# Editing a minibinder against a putative antitoxin

The target was a putative antitoxin of the TIGR02293 family from Cnuella takakiae, and the sequence used may represent a single domain. The binder was an 88-residue miniprotein.

Target sequence: MGKKQDREVAIALPKKTDSMAQTAAADDTGRPVHEWTGMEKISKVRQGMTRKDLEDVKESFGLDYETLAKVLSVAKATLFNKKGAEKFNPSLSEKIFVLADLYSYGLSVFGEKERFNSWLEKENRALGYARPLELLDTMIGVDEVKNMIGRIEHGIYA

Starting binder: PSMLELAIKVDGEVYKVVVDLEEPKYLYFEFNGNTYQLPLSDLENITVELVPDGGEPEPVPVADVPDEETLRFLISVAKRAAEEYLAQ

Co-folded model of the target and the binder:
């Protein structure tokens, strides 16, 4: 017995421009993430990260979903599991936050998104010709990239 | 935007479907609290995979997912919508 039922389609593309304008008008006196206290960072990670937080990281680094999934060590489909106020699991939330924190710091030191992204994408002799971006799939790699940015900030090279 | 979201209603059930427009190989949908993926390219041999919170997608028993007619409809709608969007 066939199931001939109502079939409807609606395309629900995000209305980012409208929502972001309202959020920005409400309050955007927030400090850059890397300037938050440790307790503020812990609180955010414990609340969990949303797809909006993920999308902001994606936009900052200029990555496609495939590459972002590899950096986060998850299947690409996992990035689409959450909508609205829903939160990613704790492990993924922390990885997303760590990238946001790193980007906040790198942007402050390099001054411009294009300069920092270019540095992340270039082969680096100090890394055995790996690109800094390639190290971000591990916490040890994130720490090494942070240290490199710190040496640049203070004019100290190895 | 680099993804396409659809709401497709079949038999009183609403399926929220996502397609990655940067690489439109799969549609993704949620059913009974789990996320699944379906290839967009093969309507004859529908293969549904569970997307776990961690690890790789894996095949699932047909009893755990919507029937084949519903899945075929989701694929047809998502494929056409993605093609129309990308043709603009």
């Amino acid at each position: 017995m066939g199931k001939k039922q109502d079939r409807e389609v609606a395309i629900a593309l995000p209305k980012k421009t409208d929502s972001m304008a309202q959020t920005a008008a409400a309050d955007d006196t927030g400090r850059p993430v890397h300037e938050w206290t440790g307790m503020e960072k812990i609180s955010k990670v414990r609340q969990g990260m949303t797809r909006k937080d993920l999308e902001d990281v994606k936009e900052s680094f200029g990555l496609d979903y495939e590459t972002l999934a590899k950096v986060l060590s998850v299947a690409k489909a996992t990035l689409f599991n959450k909508k609205g106020a829903e939160k990613f699991n704790p492990s993924l939330s922390e990885k997303i936050f760590v990238l946001a924190d790193l980007y906040s710091y790198g942007l402050s030191v390099f001054g411009e998104k294009e300069r920092f992204n270019s540095w992340l994408e270039k082969e680096n002799r100090a890394l055995g010709y790996a690109r800094p971006l390639e190290l971000l799939d591990t916490m040890i790699g994130v720490d090494e990239v942070k240290n490199m940015i710190g040496r640049i900030e203070h004019g100290i090279y190895a | 935007p680099s993804m396409l979201e659809l709401a497709i209603k079949v038999d009183g059930e609403v399926y929220k479907v996502v397609v990655d427009l940067e690489e439109p190989k799969y549609l993704y949908f949620e059913f009974n609290g789990n996320t699944y993926q379906l290839p967009l390219s093969d309507l004859e041999n529908i293969t549904v995979e569970l997307v776990p919170d961690g690890g790789e997608p894996e095949p699932v028993p047909v009893a755990d997912v919507p029937d084949e007619e519903t899945l075929r409809f989701l694929i047809s709608v998502a494929k056409r919508a993605a093609e129309e969007y990308l043709a603009q």

The site combined an extended stretch near the target's N-terminus, around Arg7 to Ala12, with a largely helical surface. There, Tyr65, Ala77 and Phe80 sat among the charged side chains of Arg51, Lys58, Lys76 and Lys83. Structures and binding changes alike came from a model judging predicted interfaces, and nothing was measured.

## 1. V51G

V51G was predicted to weaken binding relative to the starting design. The binder's loop residue Val51 had rested against target Ala77, and with glycine the model could not place the binder reliably. Removing the side chain probably cost a small hydrophobic contact and may have loosened the loop.

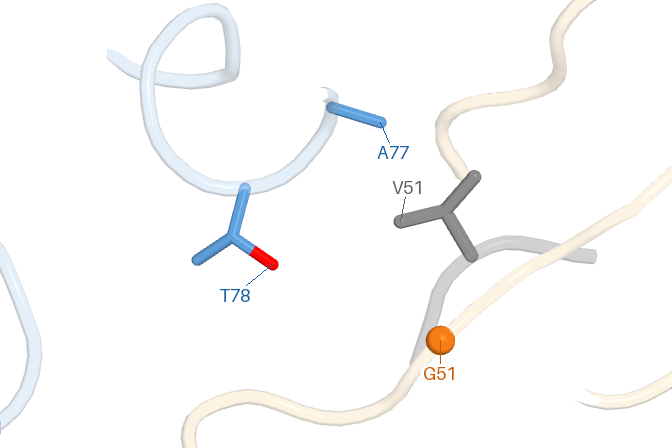
V51G near target Ala77 and Thr78, with the old side chain gray, the new one orange and target residues blue. These views use one predicted model apiece and draw its polar contacts as dashes; the text goes by what most predictions agree on, which may be fewer bonds.

## 2. K9M, V51A and G55N

Together, K9M, V51A and G55N came out behind in the prediction. In the binder's first strand, Lys9 had paired backbones with target Glu8, while in the loop Val51 met target Ala77 and Gly55 grazed Ala75. No dependable pose emerged, and the loss cannot be assigned to one edit.

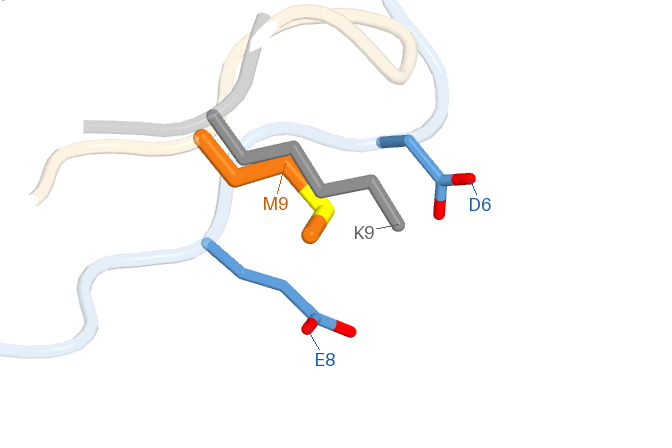
K9M beside target Asp6 and Glu8.

## 3. M3Q, E22D and F73P

Predicted affinity was lower with M3Q, E22D and F73P. The binder's first-strand Met3 had lain against target Arg51 and Phe80, its loop residue Glu22 had formed a salt bridge with Lys58, and its helix residue Phe73 had touched Arg7. The new pose was too uncertain to separate their effects.

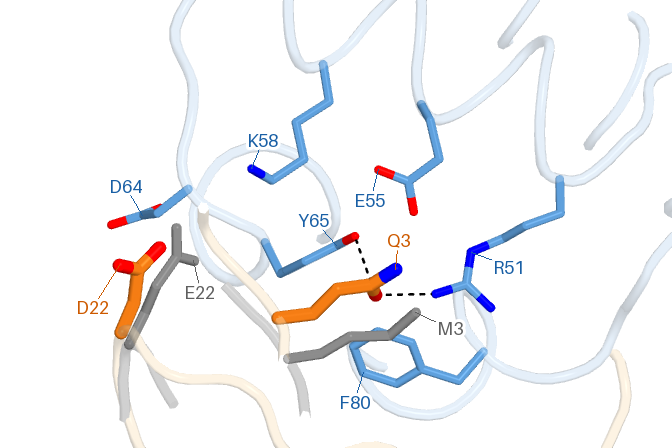
M3Q and E22D among target Arg51, Lys58, Tyr65 and Phe80.

## 4. E69H

E69H left predicted affinity about the same. In the binder's helix, histidine replaced a salt bridge to target Arg7 with a hydrogen bond and packing. Binder Phe73 gained contact with target Val9, but backbone bonds to target Glu8, Ala10 and Ala12 disappeared. These changes may have offset each other, and the starting design was kept.

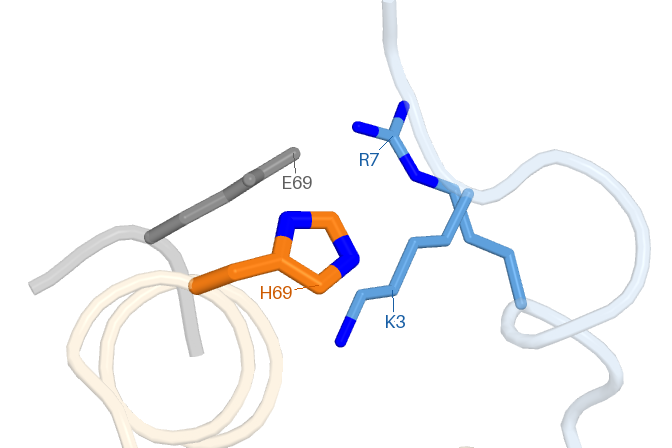
E69H with target Lys3 and Arg7.

## 5. K9Q, Y28L and V51F

The variant with K9Q, Y28L and V51F was predicted to bind more weakly. It altered the binder residue paired with target Glu8, removed a third-strand ring lying on target Ala77 and Phe80, and enlarged the loop residue beside Ala77. Reshaping both contacts with Ala77 may have spoiled the fit, but no trustworthy pose was available to check.

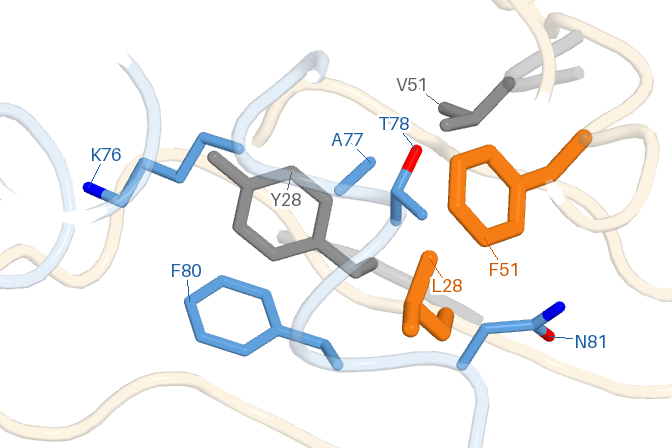
Y28L and V51F around target Ala77 and Phe80.

## 6. L6F, A7D and K16R

L6F, A7D and K16R were jointly predicted to strengthen binding, and this became the best design so far. The pose shifted. In the first strand, binder Phe6 met target Leu13 and Pro14 where leucine had met Ile11, and Asp7 lacked alanine's backbone bond to target Ala10. In the second strand, Arg16 stayed against target Lys83 and hydrogen-bonded to the Phe80 backbone, despite nearby positive charges.

Elsewhere, binder Met3 reached target Tyr65, and binder Asp11 and Asp67 formed salt bridges with target Arg7. The new contacts may have outweighed the lost backbone pairing, though no single edit can take the credit.

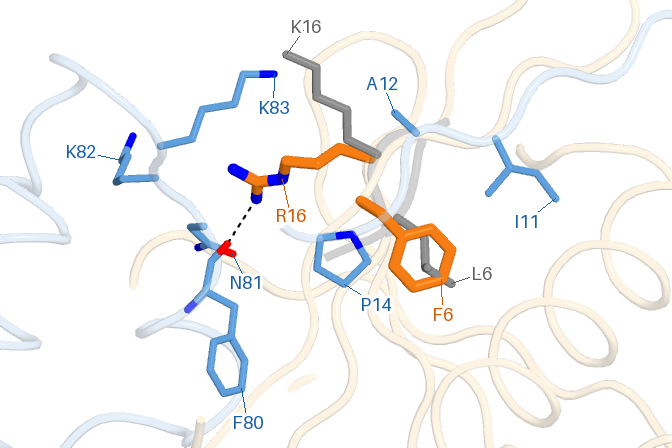
L6F and K16R near target Pro14, Phe80 and Lys83, with the old binder laid onto the new pose.

## 7. V10A

V10A made no real difference to predicted binding and was not kept. The binder's first-strand valine had leaned on target Arg7, whereas alanine only brushed target Asp6. The valine contact apparently contributed little.

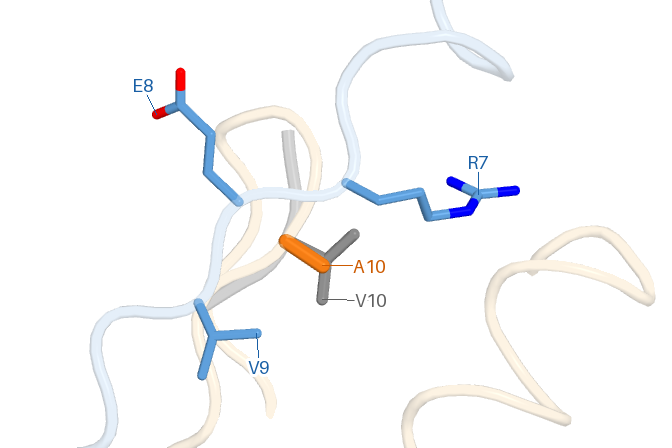
V10A alongside target Arg7, Glu8 and Val9.

## 8. E5W

Predicted affinity was far lower with E5W. Glu5, in the binder's first strand, had formed a salt bridge with target Arg51, and tryptophan left the model without a credible pose. Losing the charge, adding a bulky ring, or both could have been responsible.

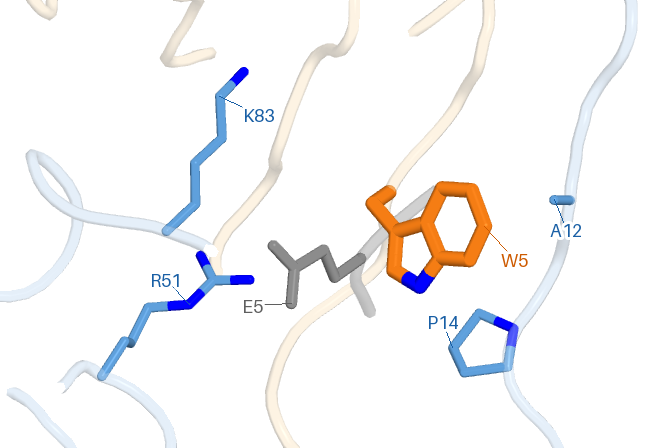
E5W with target Ala12, Pro14, Arg51 and Lys83.

## 9. F73P

F73P came out level in the prediction and was set aside. In the best design so far, binder Phe73 had no consistent contact with the target. Proline touched target Val9, while binder Pro57 lost Ala75. Proline usually strains a helix, but it carried no evident net cost here.

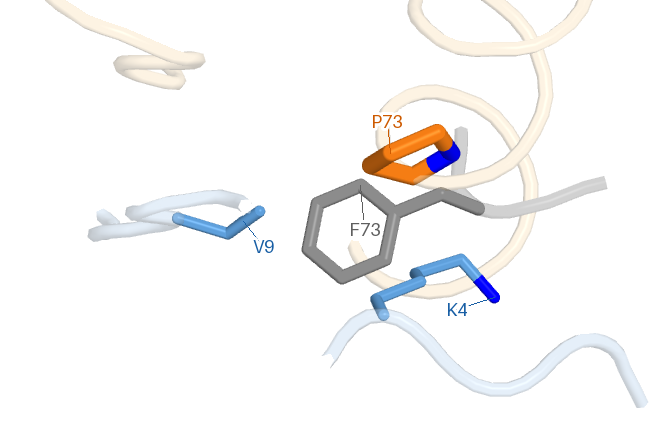
F73P near target Lys4 and Val9.

## 10. E23P

E23P was predicted to weaken binding, and its pose could not be pinned down. The binder's loop residue Glu23 had formed a salt bridge with target Lys76 while sitting near the like-charged Glu66. Losing that bridge or constraining the loop may have outweighed any relief from repulsion.

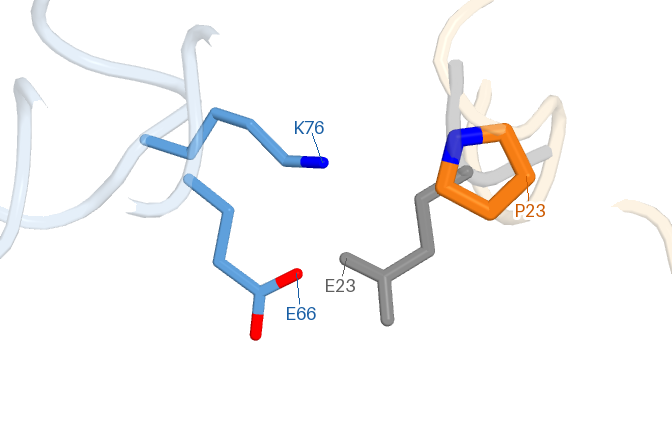
E23P with target Glu66 and Lys76.

## 11. E22D

On its own, E22D came out behind in the prediction. The binder's Glu22 had bridged to target Lys58, nestled against Asp64 and Tyr65, and hydrogen-bonded to the Tyr65 backbone. Aspartate only skimmed Lys58 and Asp64. It has the same charge but is one carbon shorter, which suggests that reach mattered.

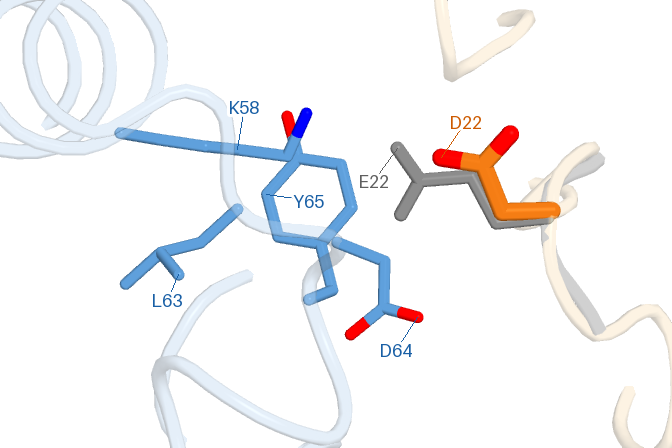
E22D beside target Lys58, Asp64 and Tyr65.

## 12. L4V, G55P and Q88Y

Combining L4V, G55P and Q88Y lowered predicted affinity. In the binder's first strand, loop and tail, the original residues had only glancing contacts with target Pro14, Ala75 and Lys16, respectively. The variant's placement was uncertain, and those light contacts do not explain the decline.

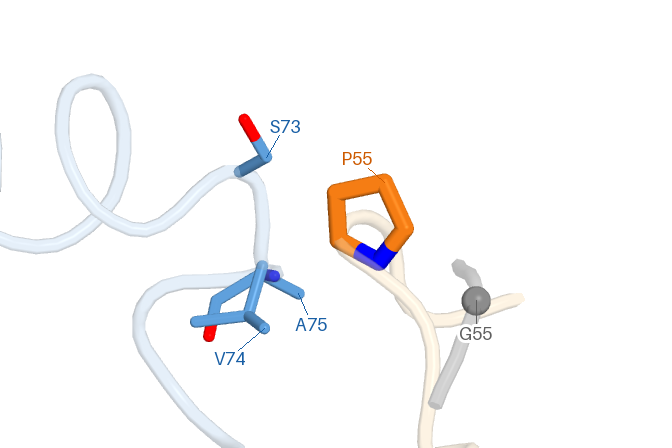
G55P near target Ser73, Val74 and Ala75, with the variant laid onto the earlier design's pose.

## 13. E22H

With E22H, the binder was predicted to bind much more weakly, and no reliable pose was found. A mostly neutral histidine ring is a poor substitute for glutamate's salt bridge to target Lys58. Taken with the aspartate result, this suggests that the position needed both negative charge and length.

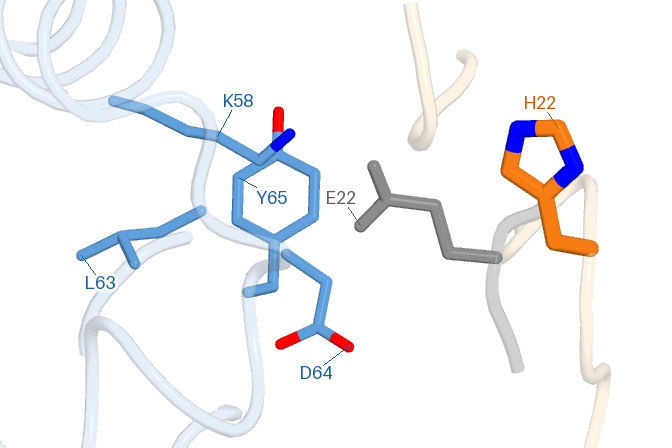
E22H near target Lys58, Asp64 and Tyr65, with the variant laid onto the earlier design's pose.

## 14. M3L

M3L came out far ahead in the prediction and became the best design so far. Like methionine, the binder's Leu3 sat against target Tyr65 and Phe80. Binder Tyr28 gained contact with target Lys76, while Phe6 lost Leu13 and Pro14, and Glu30 lost a salt bridge to Lys83. The branched, less flexible leucine may have fitted the aromatic patch better, but the contacts alone do not account for so large a gain.

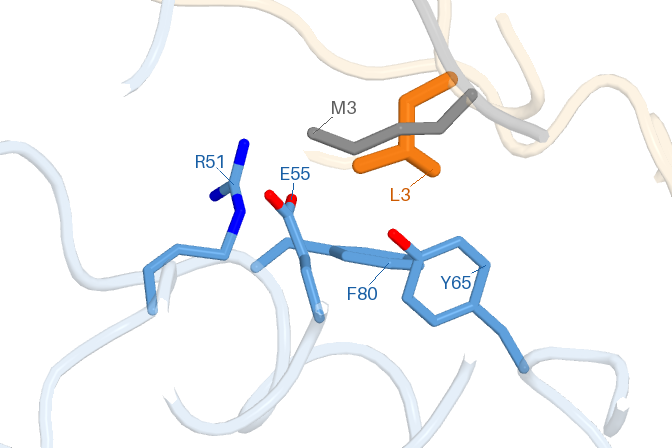
M3L with target Arg51, Glu55, Tyr65 and Phe80.

## 15. R16Y

R16Y was predicted to weaken binding sharply. Tyrosine in the binder's second strand still touched target Lys83 and hydrogen-bonded to Arg51, but arginine's bond to the Phe80 backbone was gone. Binder Asp20 and Pro57 also lost their packing with target Tyr65 and Ala75. Arginine's reach may have helped seat the binder, despite its positively charged neighbors.

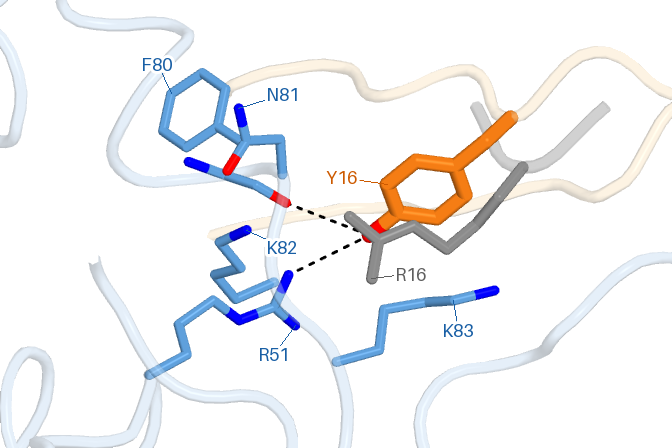
R16Y among target Arg51, Phe80 and Lys83.

## 16. D11R

Predicted affinity was essentially unchanged by D11R, which was not carried forward. Aspartate in this binder loop had scarcely reached target Asp6, whereas arginine paired backbones with it. Binder Asp7 gained a backbone bond to target Ala10, and Phe73 lost contact with Val9. The position seemed to tolerate either charge.

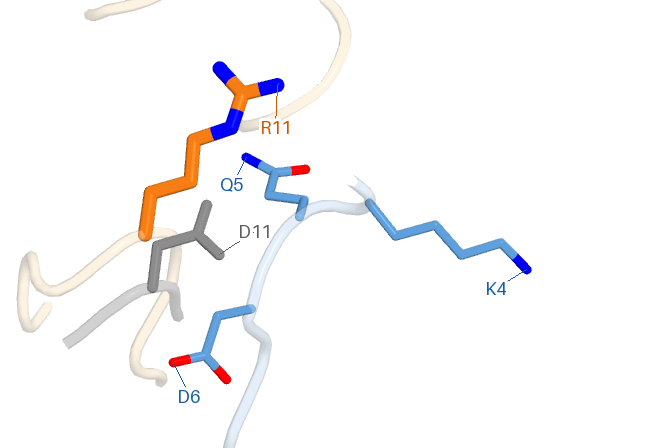
D11R near target Lys4, Gln5 and Asp6.

## 17. F6Y

The F6Y variant was predicted to bind more tightly and was kept. The binder's Phe6 had by then only grazed target Ala12, while tyrosine settled against Ile11 and Leu13. Binder Ile8 also met target Ile11, Asp11 bonded to the Glu8 backbone, and Glu22 packed against Tyr65, although Tyr28 lost Lys76. No hydrogen bond appeared for the added hydroxyl, so better seating of the first strand is a plausible explanation.

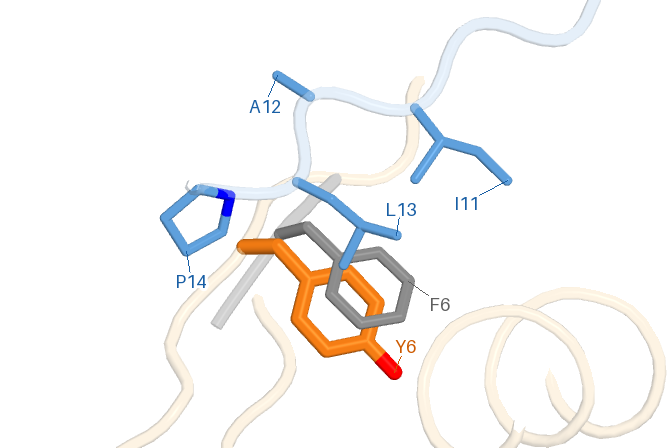
F6Y alongside target Ile11, Ala12, Leu13 and Pro14.

## The final design

The last variant was the best overall, carrying M3L, L6Y, A7D and K16R relative to the start. Its predicted affinity was far higher than the starting design's, and its interface was modelled with confidence.

Final binder: PSLLEYDIKVDGEVYRVVVDLEEPKYLYFEFNGNTYQLPLSDLENITVELVPDGGEPEPVPVADVPDEETLRFLISVAKRAAEEYLAQ

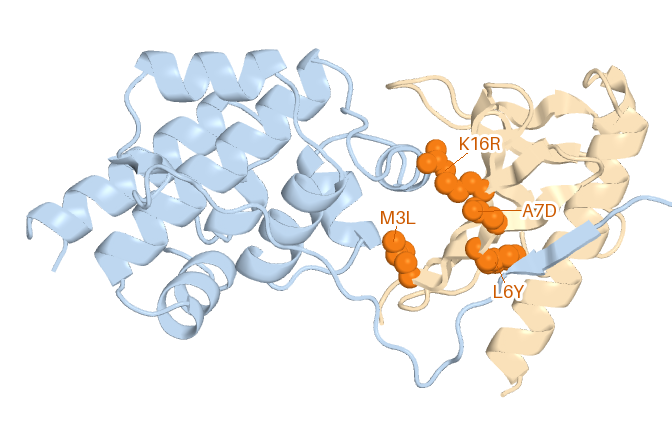
The final complex, with the target pale blue, the binder pale orange and side chains that differ from the start as orange spheres.

## What this target wants from a binder

The predictions favored hydrophobic packing in two places: leucine at binder position 3 against target Tyr65 and Phe80, and tyrosine at position 6 against target Ile11 and Leu13. Binder Val18 and Tyr28 also covered Phe80, and Asp7, Lys9 and Asp11 paired backbones with the target's extended stretch, though these contributions were not isolated.

Around that packing, the predictions favored glutamates at binder positions 5, 22 and 23, facing target Arg51, Lys58 and Lys76. They also preferred arginine to tyrosine at position 16, and valine to glycine at position 51, beside target Ala77. Binder positions 10, 11, 69 and 73 tolerated the single edits tried.

The modelled results argued against shortening or neutralizing Glu22, putting a bulky ring at position 5 or 16, introducing proline at 23, or stripping the side chain from 51.